The target is bacterial desulfoferrodoxin.

Target sequence: MTKAVEFYKCSLCGNVVEKIINGGGELVCCGQAMNLLKANSSDGAGEKHVPAVEVNGNVVSVKVGSVEHPMTEEHHIAFVVLVTEKTVQRVDLPHTGKPEAVFTLADDDKAVAAYEYCNLHGLWVAEI

Starting antibody Fv, numbered sequentially along each chain: VH: EVQLLESGPELVRLGASVKVSCKASGYDIYVYTTYWVKQSHGKSLEWIGYILGAANKDSYNQKFKGKATLTVDKSSSTAFMHLNSLTSEDSAVYYCARLLLDSDVEEVEDYWGQGTSVTVSS VL: DIVMTQAAPSVPVTPGESVSISCRSSKSLLDDEGNTTLYWFLQRPGQSPQLLIYRASNRFSGVPDRFSGSGSGTAFTLRISKVEAEDVGVYYCMQSQQGRLTFGGGTKLDVK

Every structure and binding outcome described here is a prediction, and none comes from measurement.

## Variant 1: VH Y32V

The swap Y32V in CDR-H1 gives a much poorer predicted binder than the starting design, which remains the parent. VH Tyr32 rests against target Glu47 and Val67, whereas the valine variant cannot be placed reliably on the target. A short, branched side chain probably cannot cover the surface that the ring spans.

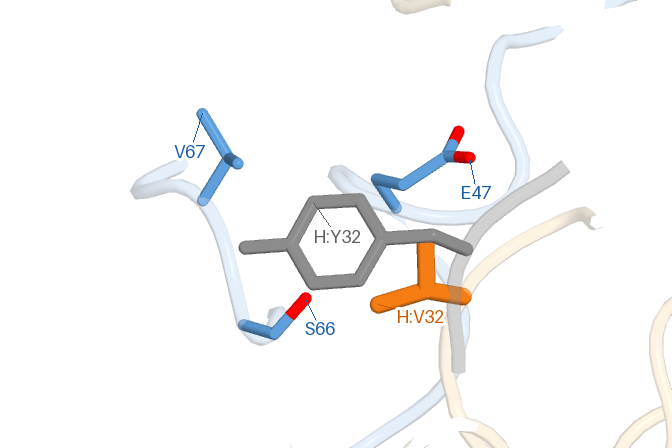
VH Y32V with target Glu47, Ser66 and Val67, showing the old side chain in gray, the new one in orange and target residues in blue. Each close-up shows one of several predicted models, with close polar atoms joined by dashes; only those that persist from model to model count as bonds in the text.

## Variant 2: VH Y32N

With Y32N at the same position, predicted binding is far weaker than the parent's. No dependable binding arrangement emerges to replace the ring's contacts with target Glu47 and Val67. Since a small polar residue fares as badly as a small nonpolar one, size or aromatic character seems to matter here.

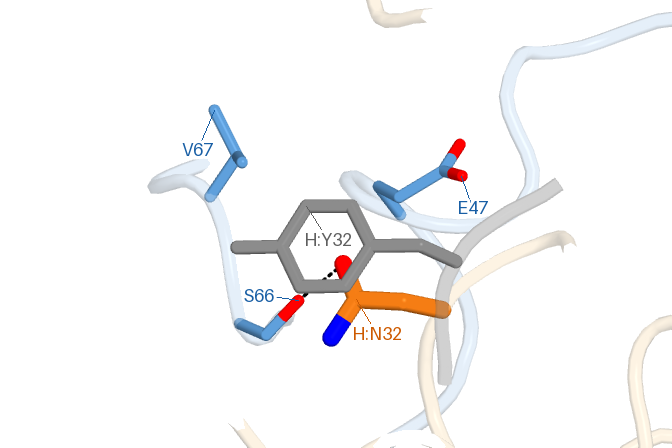
VH Y32N beside target Glu47, Ser66 and Val67.

## Variant 3: VH D104E

The CDR-H3 variant D104E is predicted to bind better and becomes the parent. VH Asp104 forms a salt bridge with target Lys48. Glutamate keeps it, adds contacts with target Pro70 and His75, and hydrogen-bonds to that histidine. Nearby, VH Asp102 now lies against target Lys48. The extra methylene plausibly lets the same charge reach more partners.

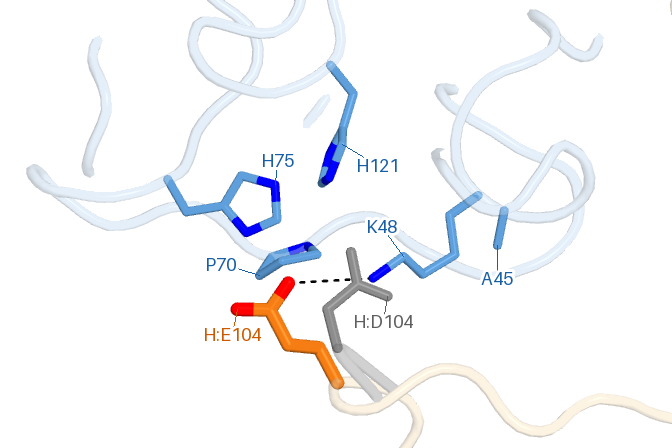
VH D104E with target Ala45, Lys48, Pro70, His75 and His121.

## Variant 4: VH V31R

Predicted binding is stronger with V31R in CDR-H1, and this swap is carried forward alongside D104E. VH Val31 touches only target Ser66. Arginine hydrogen-bonds to that serine and to the backbone of target Val50 and Pro51, and it also contacts Ala52. Its long side chain, tipped with hydrogen-bond donors, appears well suited to backbone carbonyls that valine cannot engage.

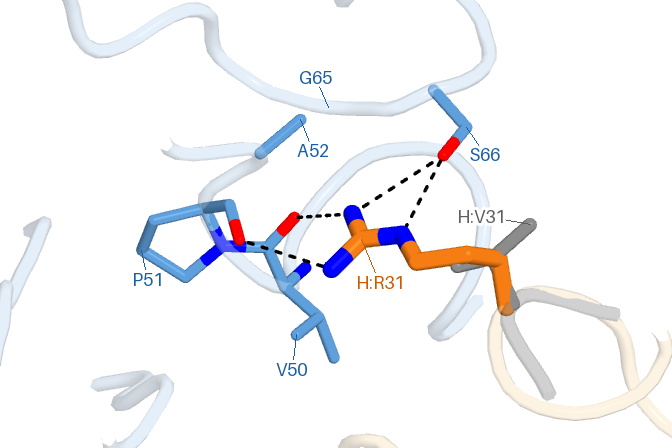
VH V31R among target Val50, Pro51, Ala52, Gly65 and Ser66.

## Variant 5: VH T33S

T33S in CDR-H1 leaves predicted binding about the same, and the parent is kept. Both threonine and serine hydrogen-bond to target Glu47 through their backbone and their side chain. The hydroxyl survives the swap, and the missing methyl group seems to contribute little.

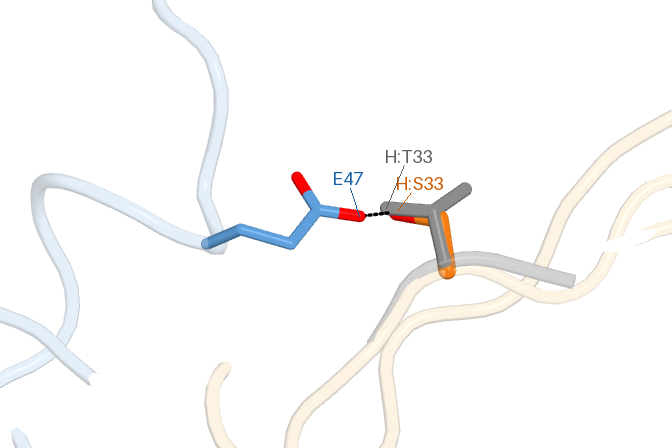
VH T33S next to target Glu47.

## Variant 6: VH L52D

The CDR-H2 variant L52D is a poorer predicted binder and is set aside. VH Leu52 sits against target Gly46, while aspartate instead brings a negative charge close to target Glu47. VH Ala55 also loses its packing against target Asn40. Repulsion between the carboxylates, together with the loss of nonpolar contact, is a likely cause.

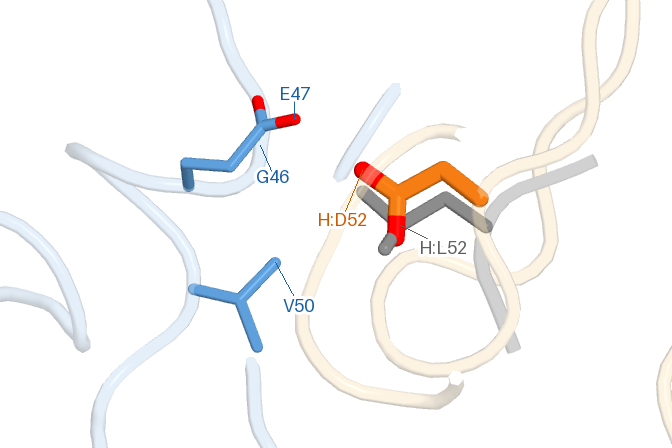
VH L52D near target Gly46, Glu47 and Val50.

## Variant 7: VH D102V

With D102V in CDR-H3, the Fv is predicted to bind worse, so aspartate stays. In the parent, VH Asp102 contacts target Ala45 and Lys48 and forms a salt bridge with the lysine. Valine retains only the alanine contact. VH Glu104 gains packing and a backbone hydrogen bond with target Lys48 but leaves Pro70, and VH Leu100 loses touch with target Val67. The new contacts apparently do not make up for these losses.

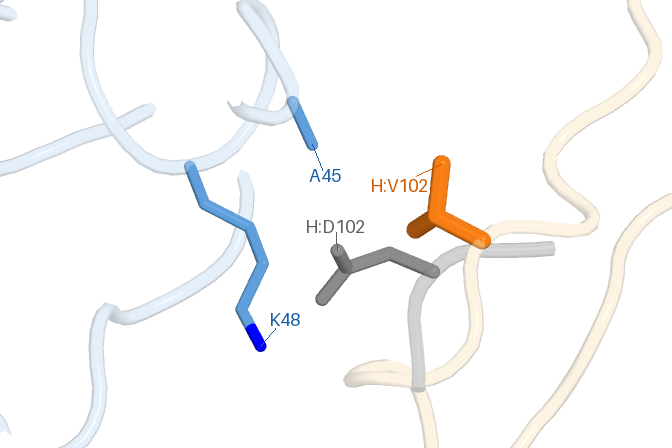
VH D102V with target Ala45 and Lys48.

## Variant 8: VH R31N

R31N in CDR-H1 makes predicted binding much weaker and is not adopted. VH Arg31 ties the parent to target Val50, Pro51, Ala52 and Ser66, but with asparagine the position of the Fv is uncertain. Asparagine can also donate hydrogen bonds, which suggests that arginine's reach, and perhaps its charge, is important.

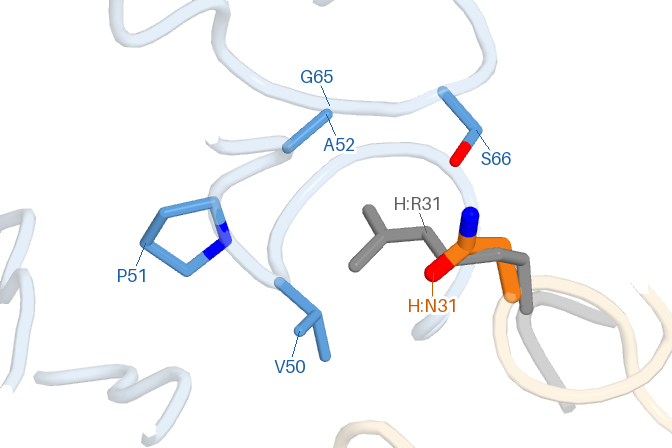
VH R31N with target Val50, Pro51, Ala52, Gly65 and Ser66.

## Variant 9: VL E33T

The CDR-L1 variant E33T is predicted to bind about as well as the parent, which is retained. VL Glu33 hydrogen-bonds to target His121, whereas threonine makes no consistent contact with the target. That bond therefore appears dispensable, possibly because water can satisfy the same polar groups.

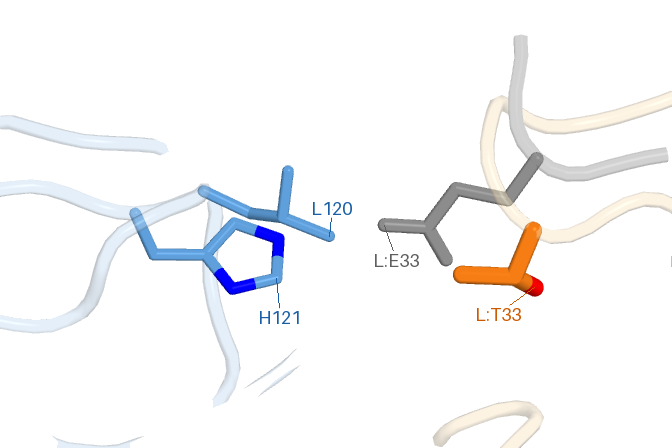
VL E33T beside target Leu120 and His121.

## Variant 10: VH T33N

Predicted binding is essentially unchanged by T33N in CDR-H1, so threonine remains. Asparagine reproduces its backbone and side-chain hydrogen bonds to target Glu47 and adds some packing against that residue. The position seems to accept different small hydrogen-bond donors, with no evident benefit from the added contact.

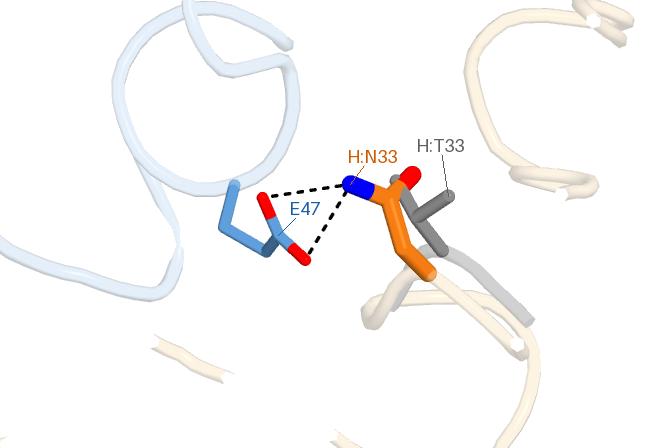
VH T33N with target Glu47.

## Variant 11: VH K57Y

K57Y in CDR-H2 yields a far poorer predicted binder, and the parent stands. VH Lys57 hydrogen-bonds to the backbone of target Ser42, while the tyrosine complex is too uncertain for contacts to be assigned. A flexible amine may suit this target loop better than a bulky ring, although the lost bond alone does not explain so large a drop.

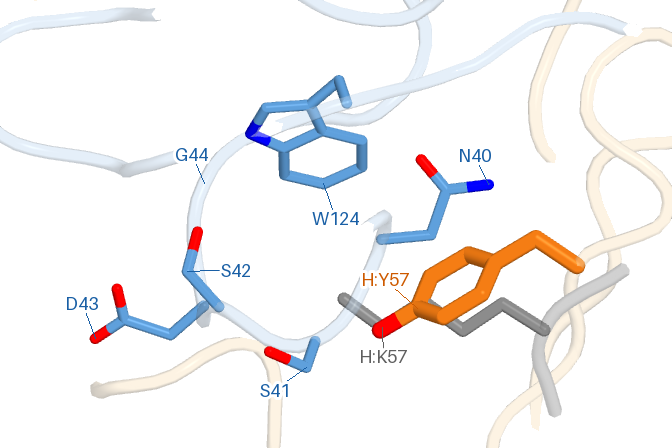
VH K57Y with the target stretch from Asn40 to Gly44 and target Trp124.

## Variant 12: VH V105I

The CDR-H3 swap V105I gives a comparable predicted binder and is not carried forward. VH Val105 leans on target Lys48, and isoleucine keeps that contact while extending to target Val67. Meanwhile, VH Leu100 loses its own contact with the same valine, so the gain and the loss may cancel.

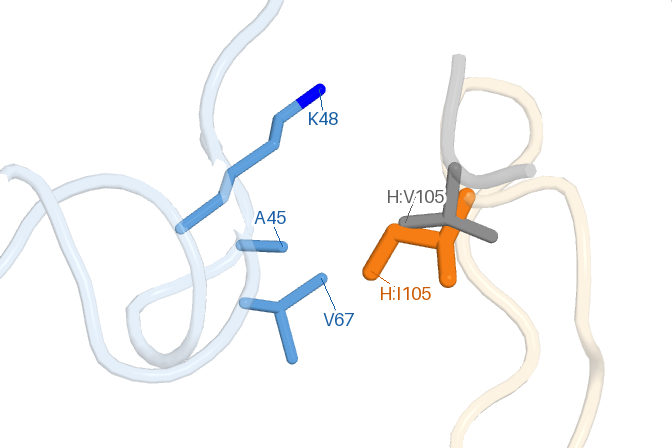
VH V105I near target Ala45, Lys48 and Val67.

## Variant 13: VH Y32W

Y32W in CDR-H1 produces a better predicted binder, and the swap joins V31R and D104E in the parent. Tryptophan touches the same target residues as the tyrosine it replaces, namely Glu47, Ser66 and Val67, while VH Leu100 loses contact with target Val67. No new partner accounts for the gain. The larger ring may cover the patch more fully, which would fit the poor results with valine and asparagine.

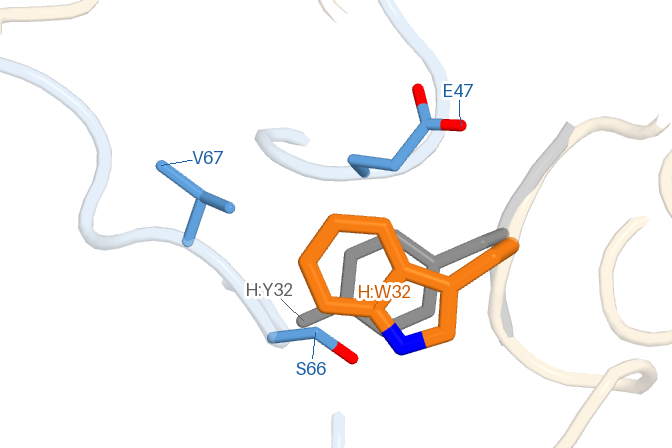
VH Y32W with target Glu47, Ser66 and Val67.

## Variant 14: VH A55F

The CDR-H2 variant A55F is predicted to bind much worse and is dropped. VH Ala55 nestles against target Asn40 and hydrogen-bonds to it through the alanine backbone. With phenylalanine the Fv sits differently on the target, and the ring meets target Val50, Ala52, Gly65 and Ser66 instead. The original arrangement probably has no room for so large a side chain.

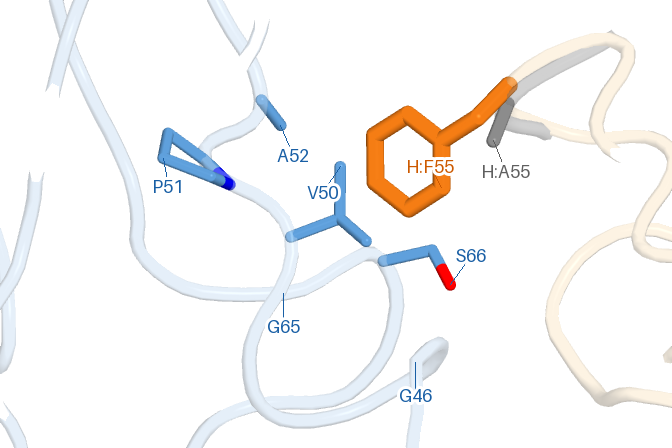
VH A55F, with the parent laid onto the new pose, near target Gly46, Val50, Pro51, Ala52, Gly65 and Ser66.

## Variant 15: VH T33S

Repeated in the parent that carries VH Trp32, T33S makes no appreciable difference to predicted binding, and threonine is kept. Serine again preserves the backbone and side-chain hydrogen bonds to target Glu47. The methyl group seems no more necessary beside tryptophan than beside tyrosine.

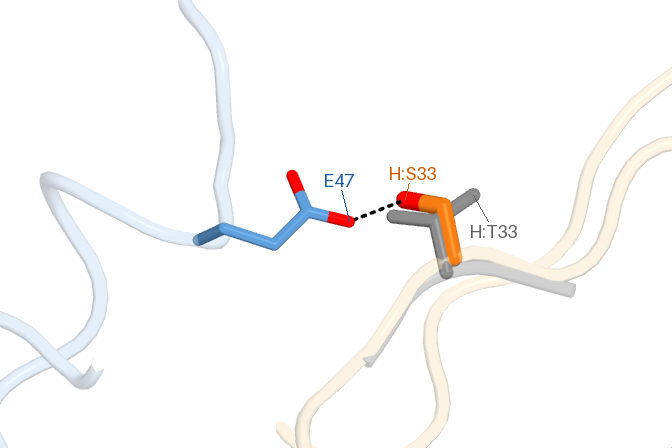
VH T33S alongside target Glu47.

## Final design and what the predictions favor

The best design overall carries VH V31R, Y32W and D104E, with VL unchanged. It is predicted to bind far better than the starting Fv, although confidence in its modelled interface is only moderate.

Final Fv: VH: EVQLLESGPELVRLGASVKVSCKASGYDIYRWTTYWVKQSHGKSLEWIGYILGAANKDSYNQKFKGKATLTVDKSSSTAFMHLNSLTSEDSAVYYCARLLLDSEVEEVEDYWGQGTSVTVSS VL: DIVMTQAAPSVPVTPGESVSISCRSSKSLLDDEGNTTLYWFLQRPGQSPQLLIYRASNRFSGVPDRFSGSGSGTAFTLRISKVEAEDVGVYYCMQSQQGRLTFGGGTKLDVK

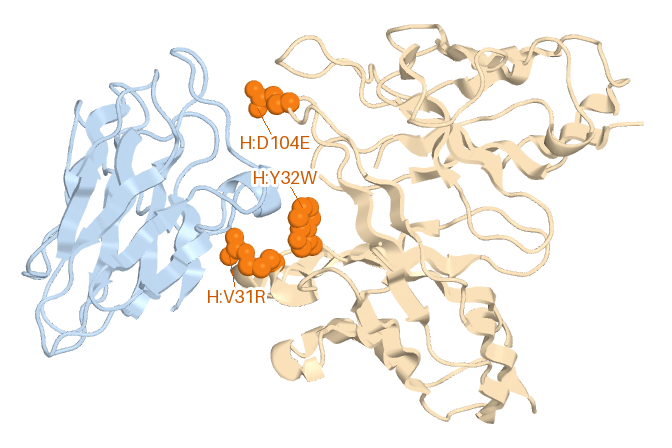
The whole final complex, with the target in pale blue, the binder in pale orange and side chains that differ from the start as orange spheres.

The predictions favor an interface carried by the VH loops. In CDR-H1, they prefer a long hydrogen-bond donor, arginine, at position 31 to reach target Ser66 and the backbone of Val50 and Pro51. VH position 32 calls for a large aromatic ring over target Glu47, Ser66 and Val67, with tryptophan the best of those tried. At VH position 33, threonine, serine and asparagine serve about equally as partners for target Glu47.

In CDR-H3, the predictions favor acidic residues at positions 102 and 104 around target Lys48, with glutamate at 104 long enough to engage target His75 too. Valine and isoleucine both suit VH position 105. In CDR-H2, they favor keeping nonpolar Leu52 against target Gly46, small Ala55 beside target Asn40, and Lys57 as a donor to the backbone of target Ser42. The bond from VL Glu33 to target His121 appears optional.

Swaps to avoid, because they weaken predicted binding, are those that shorten VH residues 31 or 32, put an acid at VH 52 near target Glu47, remove the acid at VH 102, or introduce bulky rings at VH 55 or 57.